# Reshaping a nanobody against phosphoglycolate phosphatase, one trial at a time

The target is phosphoglycolate phosphatase from Roseovarius indicus, possibly shown here as a single domain.

Target sequence: MPITDPLPGLPVLAFDFDGVIADSLGLCTAACRTVAADMGWPGMLPDNPFGELEPVTFEALAETCGLDPHAFAAGVTDHVATTDQCAPLVLGMDHLLGTLSTHAQIHILSASASTVIRRFLDHHGLTPHVTEIHGRDHAGSKTEKLKAILKSHDLRAMIGDATSDMTAAIAAGVPSVGVAWGWQSEDRLTAHGASIVAHSPEELSDHLHRLLQPTR

Starting nanobody, numbered sequentially along the chain: QVQLVESGGGLVQAGGSLRLSCAASGFTSIILNMHWYRQAPGKEREWVAAIIFVDDDTHYADSVKGRFTISRDNAKNTVYLQMNSLKPEDTAVYYCNVRAVSPEFYYYSYWGQGTQVTVSS

Structure prediction before any mutation:
């Protein structure tokens, strides 16, 4: 036998959650407004407070408001975790994840709590398609989590809607795939090193299919 | 044609040193990272070390930290594994793995044929 087989198991695709799979901007912004008001902040958050933010985190948003980052992020996370509301699914992502899961392991890497993500997946019937969830409750930066996956898996892409997803992918030596429908613009994603930017779930599927093709 | 050529394996006494090389040639793709894996007889393949090409960031398995050093020569597309203070437990076939992406956004993962390292007690 001249060459041993590739790493065992299907290749891995790593997805951000908010703004990629979950159409959660409205839910998250409302939670941020509530918590900021409860903490005595006198201002008003815009409809998309994350569009120019670096990194795209509740902690970073708190800093722009002069609020304690840990208290604000914990409050928003608790608010989102305890609400009856579930974010809508990004149109077309159910089909995309269903199709991809037959050819890839789907890992979610997110600043959202794993319990919030799991509830979303259950509500939308997507749980069978997702192999692993790496939420805010798991230690390490997004870059560190990508590097950990890379050690034991054939990690082929990080898919995200924020500049921090692109920079984490680059730092981990993983192809960086942006989506244009999320919280941050295509121009910002490209400026921060997106290798490609998809404009619809159908276009994303085409790019990921190429990344999943076997090596010749 | 893409080739990975591992070299530098052999027999060494416990406490000794070896330097493995993995030379990559024939690539038209951008190399993202290179890894060393090892496999002892009857055991599963184990990750050993990695170097990420964008900034030469290096990572090691706990079992080899402080003893092994991964490095590269960018001009030669060659990655090295300096193995010091070798133990009988380090006996294995060592494999180089290169991961790369083409400008057309195709992903490639290439494996070498392996080089035997044997550490006698």

Every structure and every binding outcome below is computed; none has been measured at the bench.

## F105T

What happens when F105, in the binder's CDR3, becomes threonine? The design is predicted to bind far worse, so the starting design stays the baseline. F105 sits against a largely greasy patch of the target: P175, V177, S195, I196 and L211. With T105 in its place, the model no longer settles on a reliable placement for the residue. Threonine is smaller and more polar than phenylalanine, so it probably cannot fill that patch.

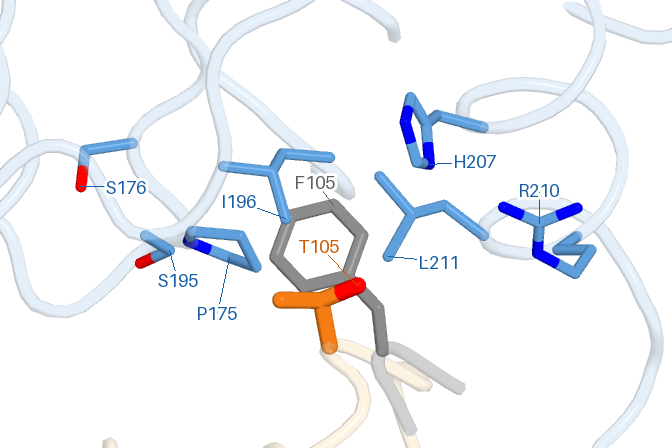
Close-up of F105T near target residues P175, S195, I196 and L211, with the old side chain in gray, the new one in orange and the target's residues in blue. Each close-up shows one of several predicted models, with close polar atoms joined by dashes; the text follows the consensus of the predictions, so the two can differ.

## I30T + V101I

Can two small changes, I30T in CDR1 and V101I in CDR3, matter when neither original residue holds a steady contact with the target? Together they are predicted to bind better, and both are carried into the new baseline. T30 still has no steady contact, but I101 now rests on the target's P175. The binder's Y107 also gains contact with P175, while F105 gives its own up. Isoleucine is slightly larger than valine, which may help it reach P175, though the trial cannot say which substitution earns the gain.

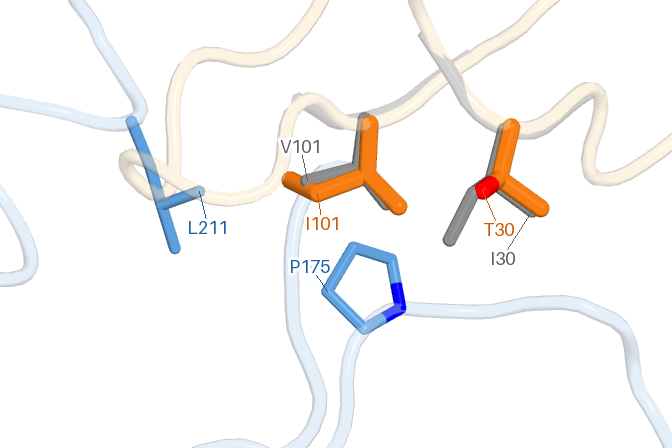
Close-up of V101I and I30T near target residues P175 and L211.

## H59Q + A100S + Y108S

What if H59 in CDR2 becomes glutamine while A100 and Y108 in CDR3 both become serine? The modelled interaction gets stronger, and all three substitutions join the baseline. H59 both hydrogen-bonds to and packs against the target's K147; Q59 keeps only the packing. S100 has no steady contact, just like A100, and S108 still touches T215, as Y108 did. Nearby, the binder's Y110 picks up T215 and H35 loses L150. One possible reason for the gain is that glutamine is neutral, whereas histidine can carry a positive charge beside the positive K147. The three changes arrive together, however, so none can claim the credit.

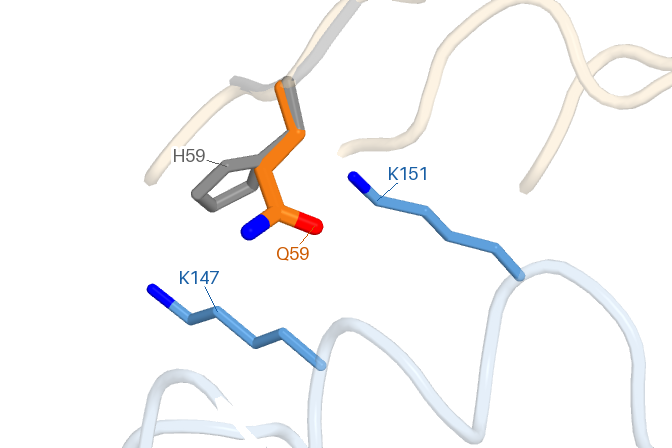
Close-up of H59Q near target residues K147 and K151.

## I52P + I101L + Y107L

How does the interface respond when I52 in CDR2 becomes proline and I101 and Y107 in CDR3 both become leucine? The modelled interface deteriorates badly, and the baseline is unchanged. I52 packs against the target's K147 and A172, but P52 only grazes A171 and A172. L101 still meets P175. Y107 loses its hydrogen bond to D154 and its contacts with P175 and L211; L107 keeps R156 and adds T215. Leucine has no polar group with which to replace tyrosine's hydrogen bond, which may be part of the cost. The trial does not separate that loss from the change at 52.

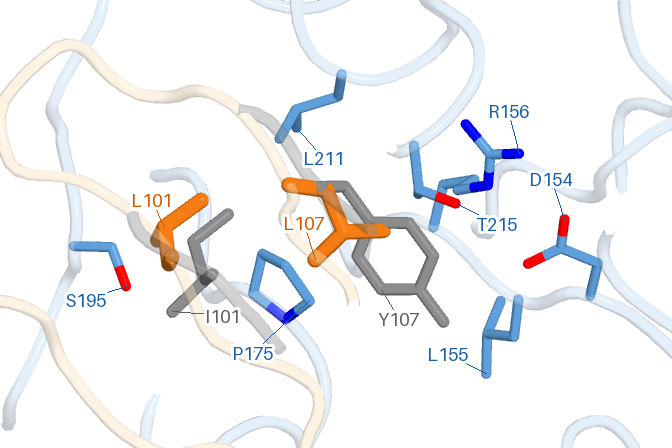
Close-up of Y107L and I101L near target residues D154, R156, P175, L211 and T215.

## S109L

Does a greasy side chain suit position 109, near the end of CDR3? With S109L alone, the design is predicted to bind better, and L109 enters the baseline. S109 offers the target only a hydrogen bond from its backbone to T215. L109 keeps that bond, and its side chain now also packs against D154. Around it, L32 touches G173, H35 regains L150, and Y107 forms a hydrogen bond to the backbone of L155. Leucine is larger than serine, so it likely covers target surface that serine leaves open.

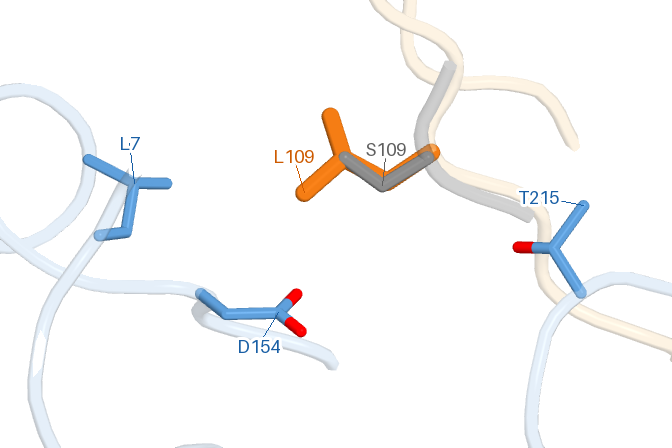
Close-up of S109L near target residues L7, D154 and T215.

## I101V

Is the isoleucine at position 101 of CDR3 needed, or will valine do? The predicted binding stays about the same with I101V, and the baseline keeps isoleucine. In the current model I101 only grazes the target's P175 and L211, and V101 does likewise. The binder's R45 gains a hydrogen bond to the backbone of D5, without a clear change in the prediction. Valine and isoleucine are both greasy and close in size, so near-equivalence is plausible here.

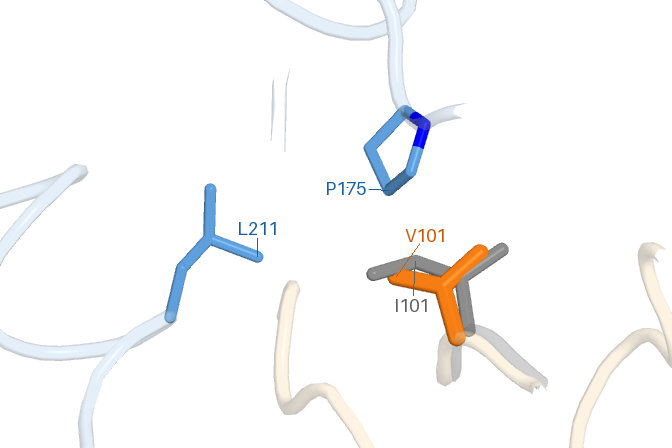
Close-up of I101V near target residues P175 and L211.

## N33Q

What does one extra carbon do at position 33 in CDR1, where glutamine replaces asparagine? N33Q leaves the modelled interaction essentially level, so N33 stays in the baseline. The side chain of N33 hydrogen-bonds to the backbone of the target's G173. Q33 preserves that bond and adds packing on L150 and G173. Elsewhere, contacts from L32 to G173, R45 to P6 and I52 to A171 disappear. Both residues carry the same kind of polar amide group, which probably explains why the bond survives, and the gains and losses may roughly cancel.

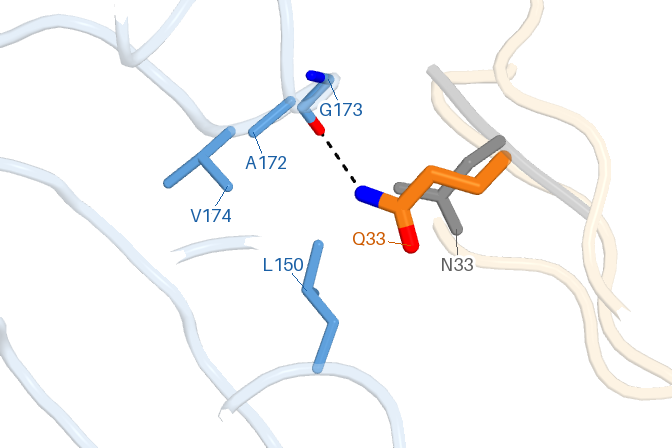
Close-up of N33Q near target residues L150 and G173.

## R99W

Could a broad aromatic ring replace the arginine at position 99 in CDR3? R99W is predicted to bind far worse, and the baseline stands. The side chain of R99 hydrogen-bonds to the backbone of the target's L150 and H153, and also packs on L150. W99 has none of these contacts and rests on R156 instead. I52 also loses A171, and F105 loses V177 and L211. Tryptophan lacks arginine's positive charge and most of its hydrogen-bonding capacity, so it is probably a poor stand-in here.

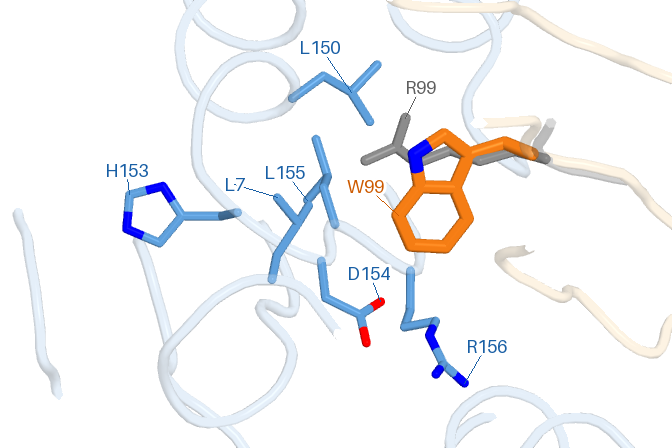
Close-up of R99W near target residues L150, H153, D154 and R156.

## Y106E

What becomes of Y106, in CDR3, when it turns into glutamate? Predicted binding is much the same after Y106E, and tyrosine remains in the baseline. Y106 packs against the target's R210, whereas E106 has no steady contact. Opposite charges could in principle attract here, but the model shows no salt bridge. The contact with R210 therefore seems to contribute little to the prediction.

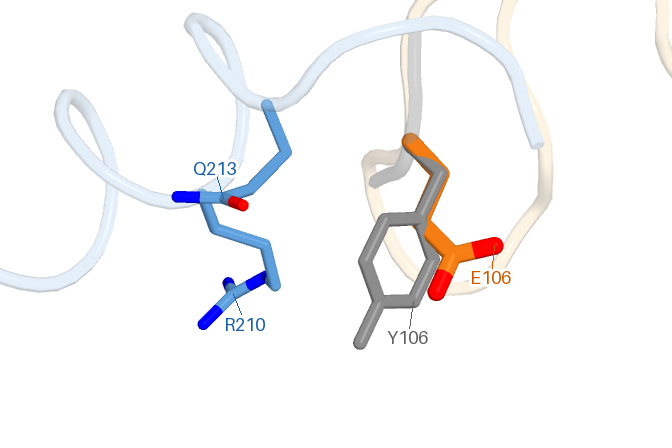
Close-up of Y106E near target residues R210 and Q213.

## N33Y + R99D + S108L

What do a larger ring at 33 in CDR1, a reversed charge at 99 and a greasier side chain at 108, both in CDR3, do together? With N33Y, R99D and S108L, the modelled interaction becomes far weaker, and the baseline is kept. N33 and R99 normally hydrogen-bond to the target's backbone, at G173 and at L150 and H153 respectively, while S108 just brushes T215. None of the three new residues has a placement the model can trust. Swapping arginine's positive charge for a negative one is a likely contributor, given the result of R99W, but the shares of the other two remain unknown.

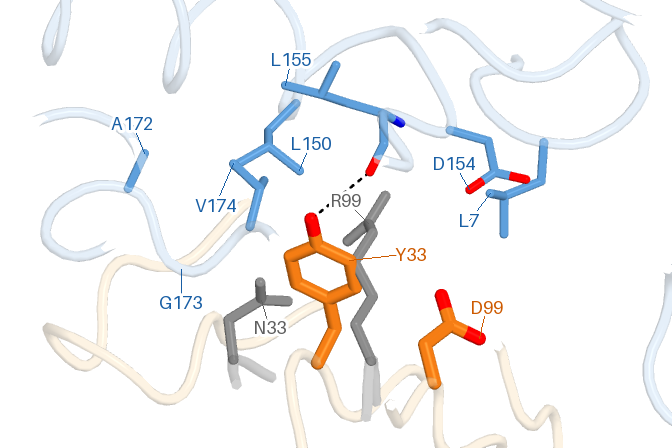
Close-up of N33Y and R99D near target residues L150, D154 and G173.

## V54A + Q59H

How much depends on V54 and Q59, both in CDR2? When V54A and Q59H are made together, the design is predicted to bind far worse, and neither is adopted. V54 packs on the target's I170, which A54 only skims. Q59 packs on K147, but H59 has no steady contact. I52 also lets go of K147 and A171. Alanine is smaller than valine and probably covers less of I170, yet the trial cannot divide the blame between the two positions.

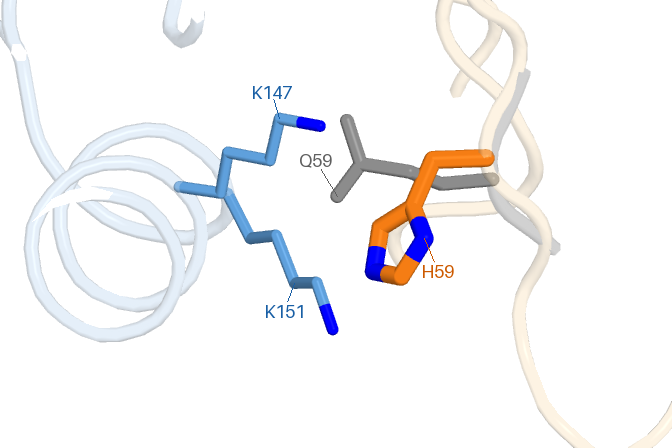
Close-up of Q59H near target residues K147 and K151.

## Y107D + S108I

What if CDR3 takes an acid at 107 and a greasy residue at 108? Y107D plus S108I makes the modelled interface much worse, and the baseline does not move. Y107 hydrogen-bonds to the backbone of the target's L155 and packs on R156, P175 and L211; S108 only skims T215. Neither D107 nor I108 has a dependable modelled position. Aspartate is much smaller than tyrosine and has no ring, which may account for part of the loss, although this pair does not isolate it.

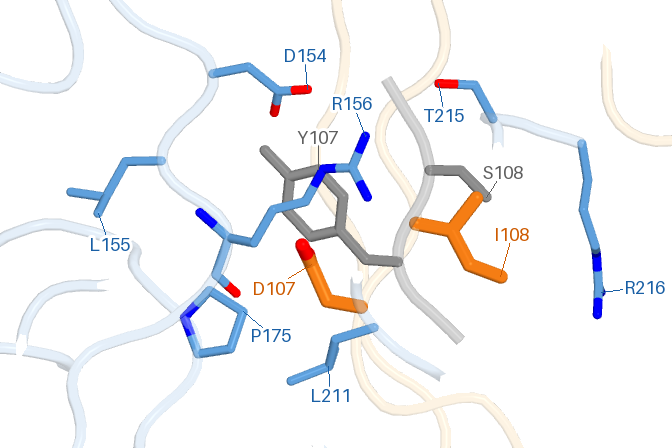
Close-up of Y107D and S108I near target residues L155, R156, P175, L211 and T215.

## I101V + S108Y + L109D

What follows from I101V, S108Y and L109D in a single CDR3? The trio is predicted to bind far worse, and the baseline holds. V101 still grazes the target's L211, and Y108 packs on T215 more firmly than S108. At 109, though, leucine's packing on D154 and its backbone hydrogen bond to T215 both vanish, leaving D109 close to D154. Two negative charges repel, so L109D is a reasonable suspect. I101V alone changes little, but S108Y is not ruled out.

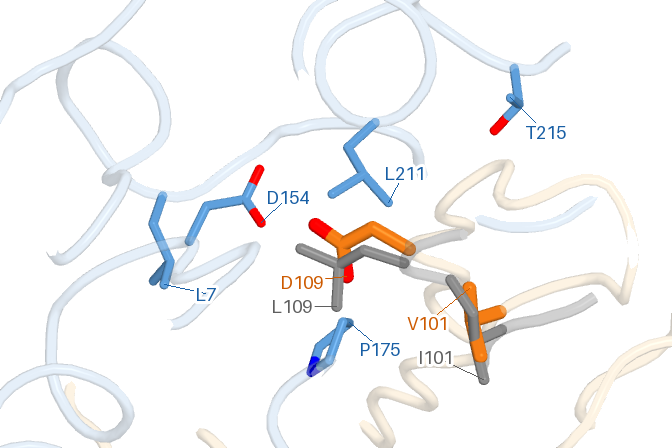
Close-up of L109D and I101V near target residues D154, P175, L211 and T215.

## D57Y + F105M + Y110I

Can the interface absorb D57Y in CDR2 along with F105M and Y110I in CDR3? The design is predicted to bind worse, a plain loss, and the baseline is retained. D57 forms a salt bridge with the target's K147; Y57 merely packs on it. M105 keeps S195, I196 and L211 but loses V177, while I110 still touches T215. Losing the charge pairing with K147 may matter, but the three effects cannot be told apart.

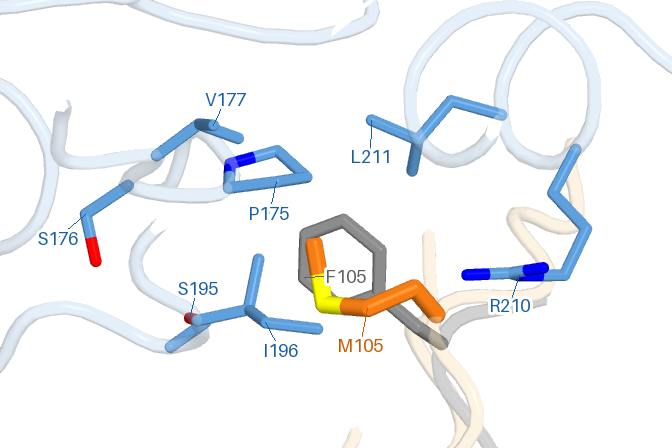
Close-up of F105M near target residues V177, S195, I196 and L211.

## Y107D

What does Y107D do without a partner? On its own it is predicted to bind far worse, so Y107 remains in the baseline. The tyrosine's hydrogen bond to the backbone of the target's L155 and its packing on R156, P175 and L211 are all gone, and D107 scarcely reaches T215. R99 now forms a salt bridge with D154 but also lies close to the like-charged R156. A small acid probably cannot replace tyrosine's broad ring. This also shows that Y107D is enough to cause a large predicted loss without S108I.

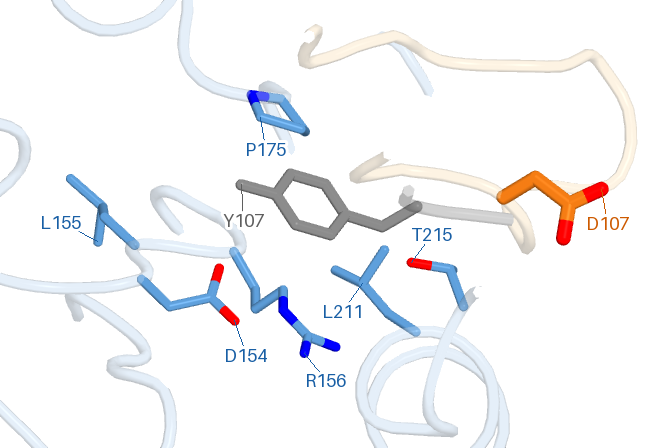
Close-up of Y107D near target residues D154, L155, R156, P175 and L211.

## R99K + Y107F

Are gentler replacements tolerated at 99 and 107 in CDR3? R99K and Y107F together weaken the modelled interaction greatly, and neither is kept. K99 still packs on the target's L150 but loses the hydrogen bonds to the backbone of L150 and H153. F107 retains the packing on R156, P175 and L211 but not the hydrogen bond to the backbone of L155, as phenylalanine lacks tyrosine's hydroxyl. The lost hydrogen bonds are a plausible cause, with no way to weigh one position against the other.

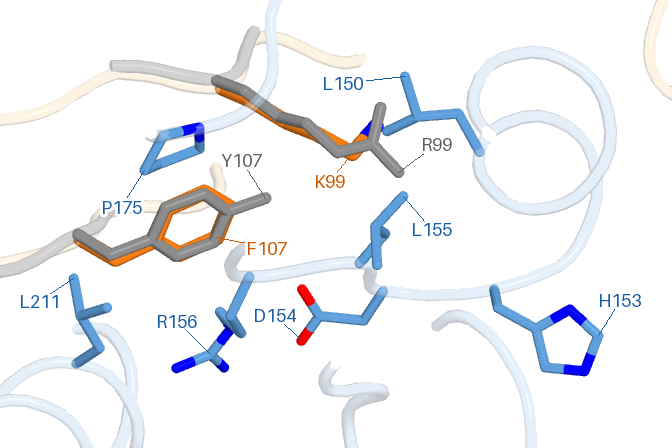
Close-up of Y107F and R99K near target residues L150, H153, L155, R156, P175 and L211.

## Y106W

Does a bigger ring at position 106 of CDR3 help? Y106W is predicted to bind about equally well, and the baseline keeps its tyrosine. W106 still packs on the target's R210 and adds Q213, while the binder's Q113 gains P2. Tryptophan's larger surface may explain the extra contact, but the prediction does not clearly reward it.

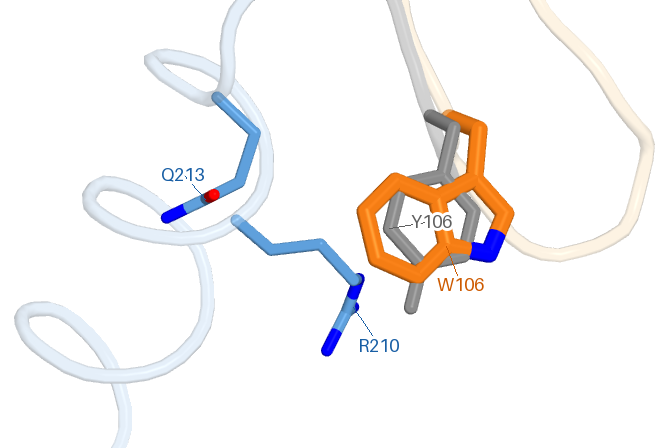
Close-up of Y106W near target residues R210 and Q213.

## The best design

The overall best is the baseline reached with S109L. It carries I30T, H59Q, A100S, V101I, Y108S and S109L, and is predicted to bind far better than the starting design.

Best design: QVQLVESGGGLVQAGGSLRLSCAASGFTSTILNMHWYRQAPGKEREWVAAIIFVDDDTQYADSVKGRFTISRDNAKNTVYLQMNSLKPEDTAVYYCNVRSISPEFYYSLYWGQGTQVTVSS

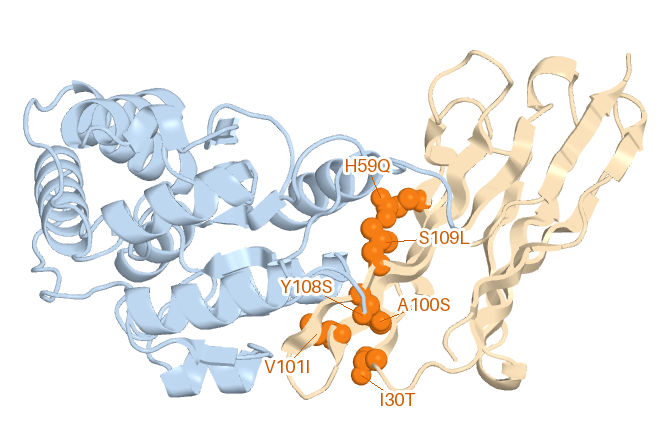
The whole final complex, with the target in pale blue, the binder in pale orange and the side chains that differ from the start as orange spheres.

## What this target wants from a binder

The predictions favor a CDR3 that combines aromatic surface with well-placed polar groups. Position 107 wants tyrosine: aspartate alone is predicted to be very costly, and leucine and phenylalanine appear only in losing combinations. Position 105 wants a large greasy side chain against V177, I196 and L211. Threonine fails there in the model, while methionine's effect is tangled with other changes. Position 99 favors arginine, which reaches the backbone of L150 and H153. Tryptophan alone is predicted to do much worse, and lysine and aspartate fare badly in company.

At 109, leucine is the clearest single gain, and an acid beside D154 looks unwise, though that evidence comes from a combination. In CDR1, position 33 suits a polar amide, asparagine or glutamine, that can bond to the backbone of G173.

In CDR2, the evidence is all from combinations. It leans toward keeping D57 opposite K147, a neutral glutamine at 59, and the greasy I52 and V54.

Other positions are more forgiving. Position 106 accepts tyrosine, glutamate or tryptophan with little predicted change, and 101 accepts valine or isoleucine. Serine at 108 belongs to the best design, but its own contribution is never isolated.

The main things to avoid, then, are small or acidic replacements for the key CDR3 aromatics, and the loss of arginine at 99.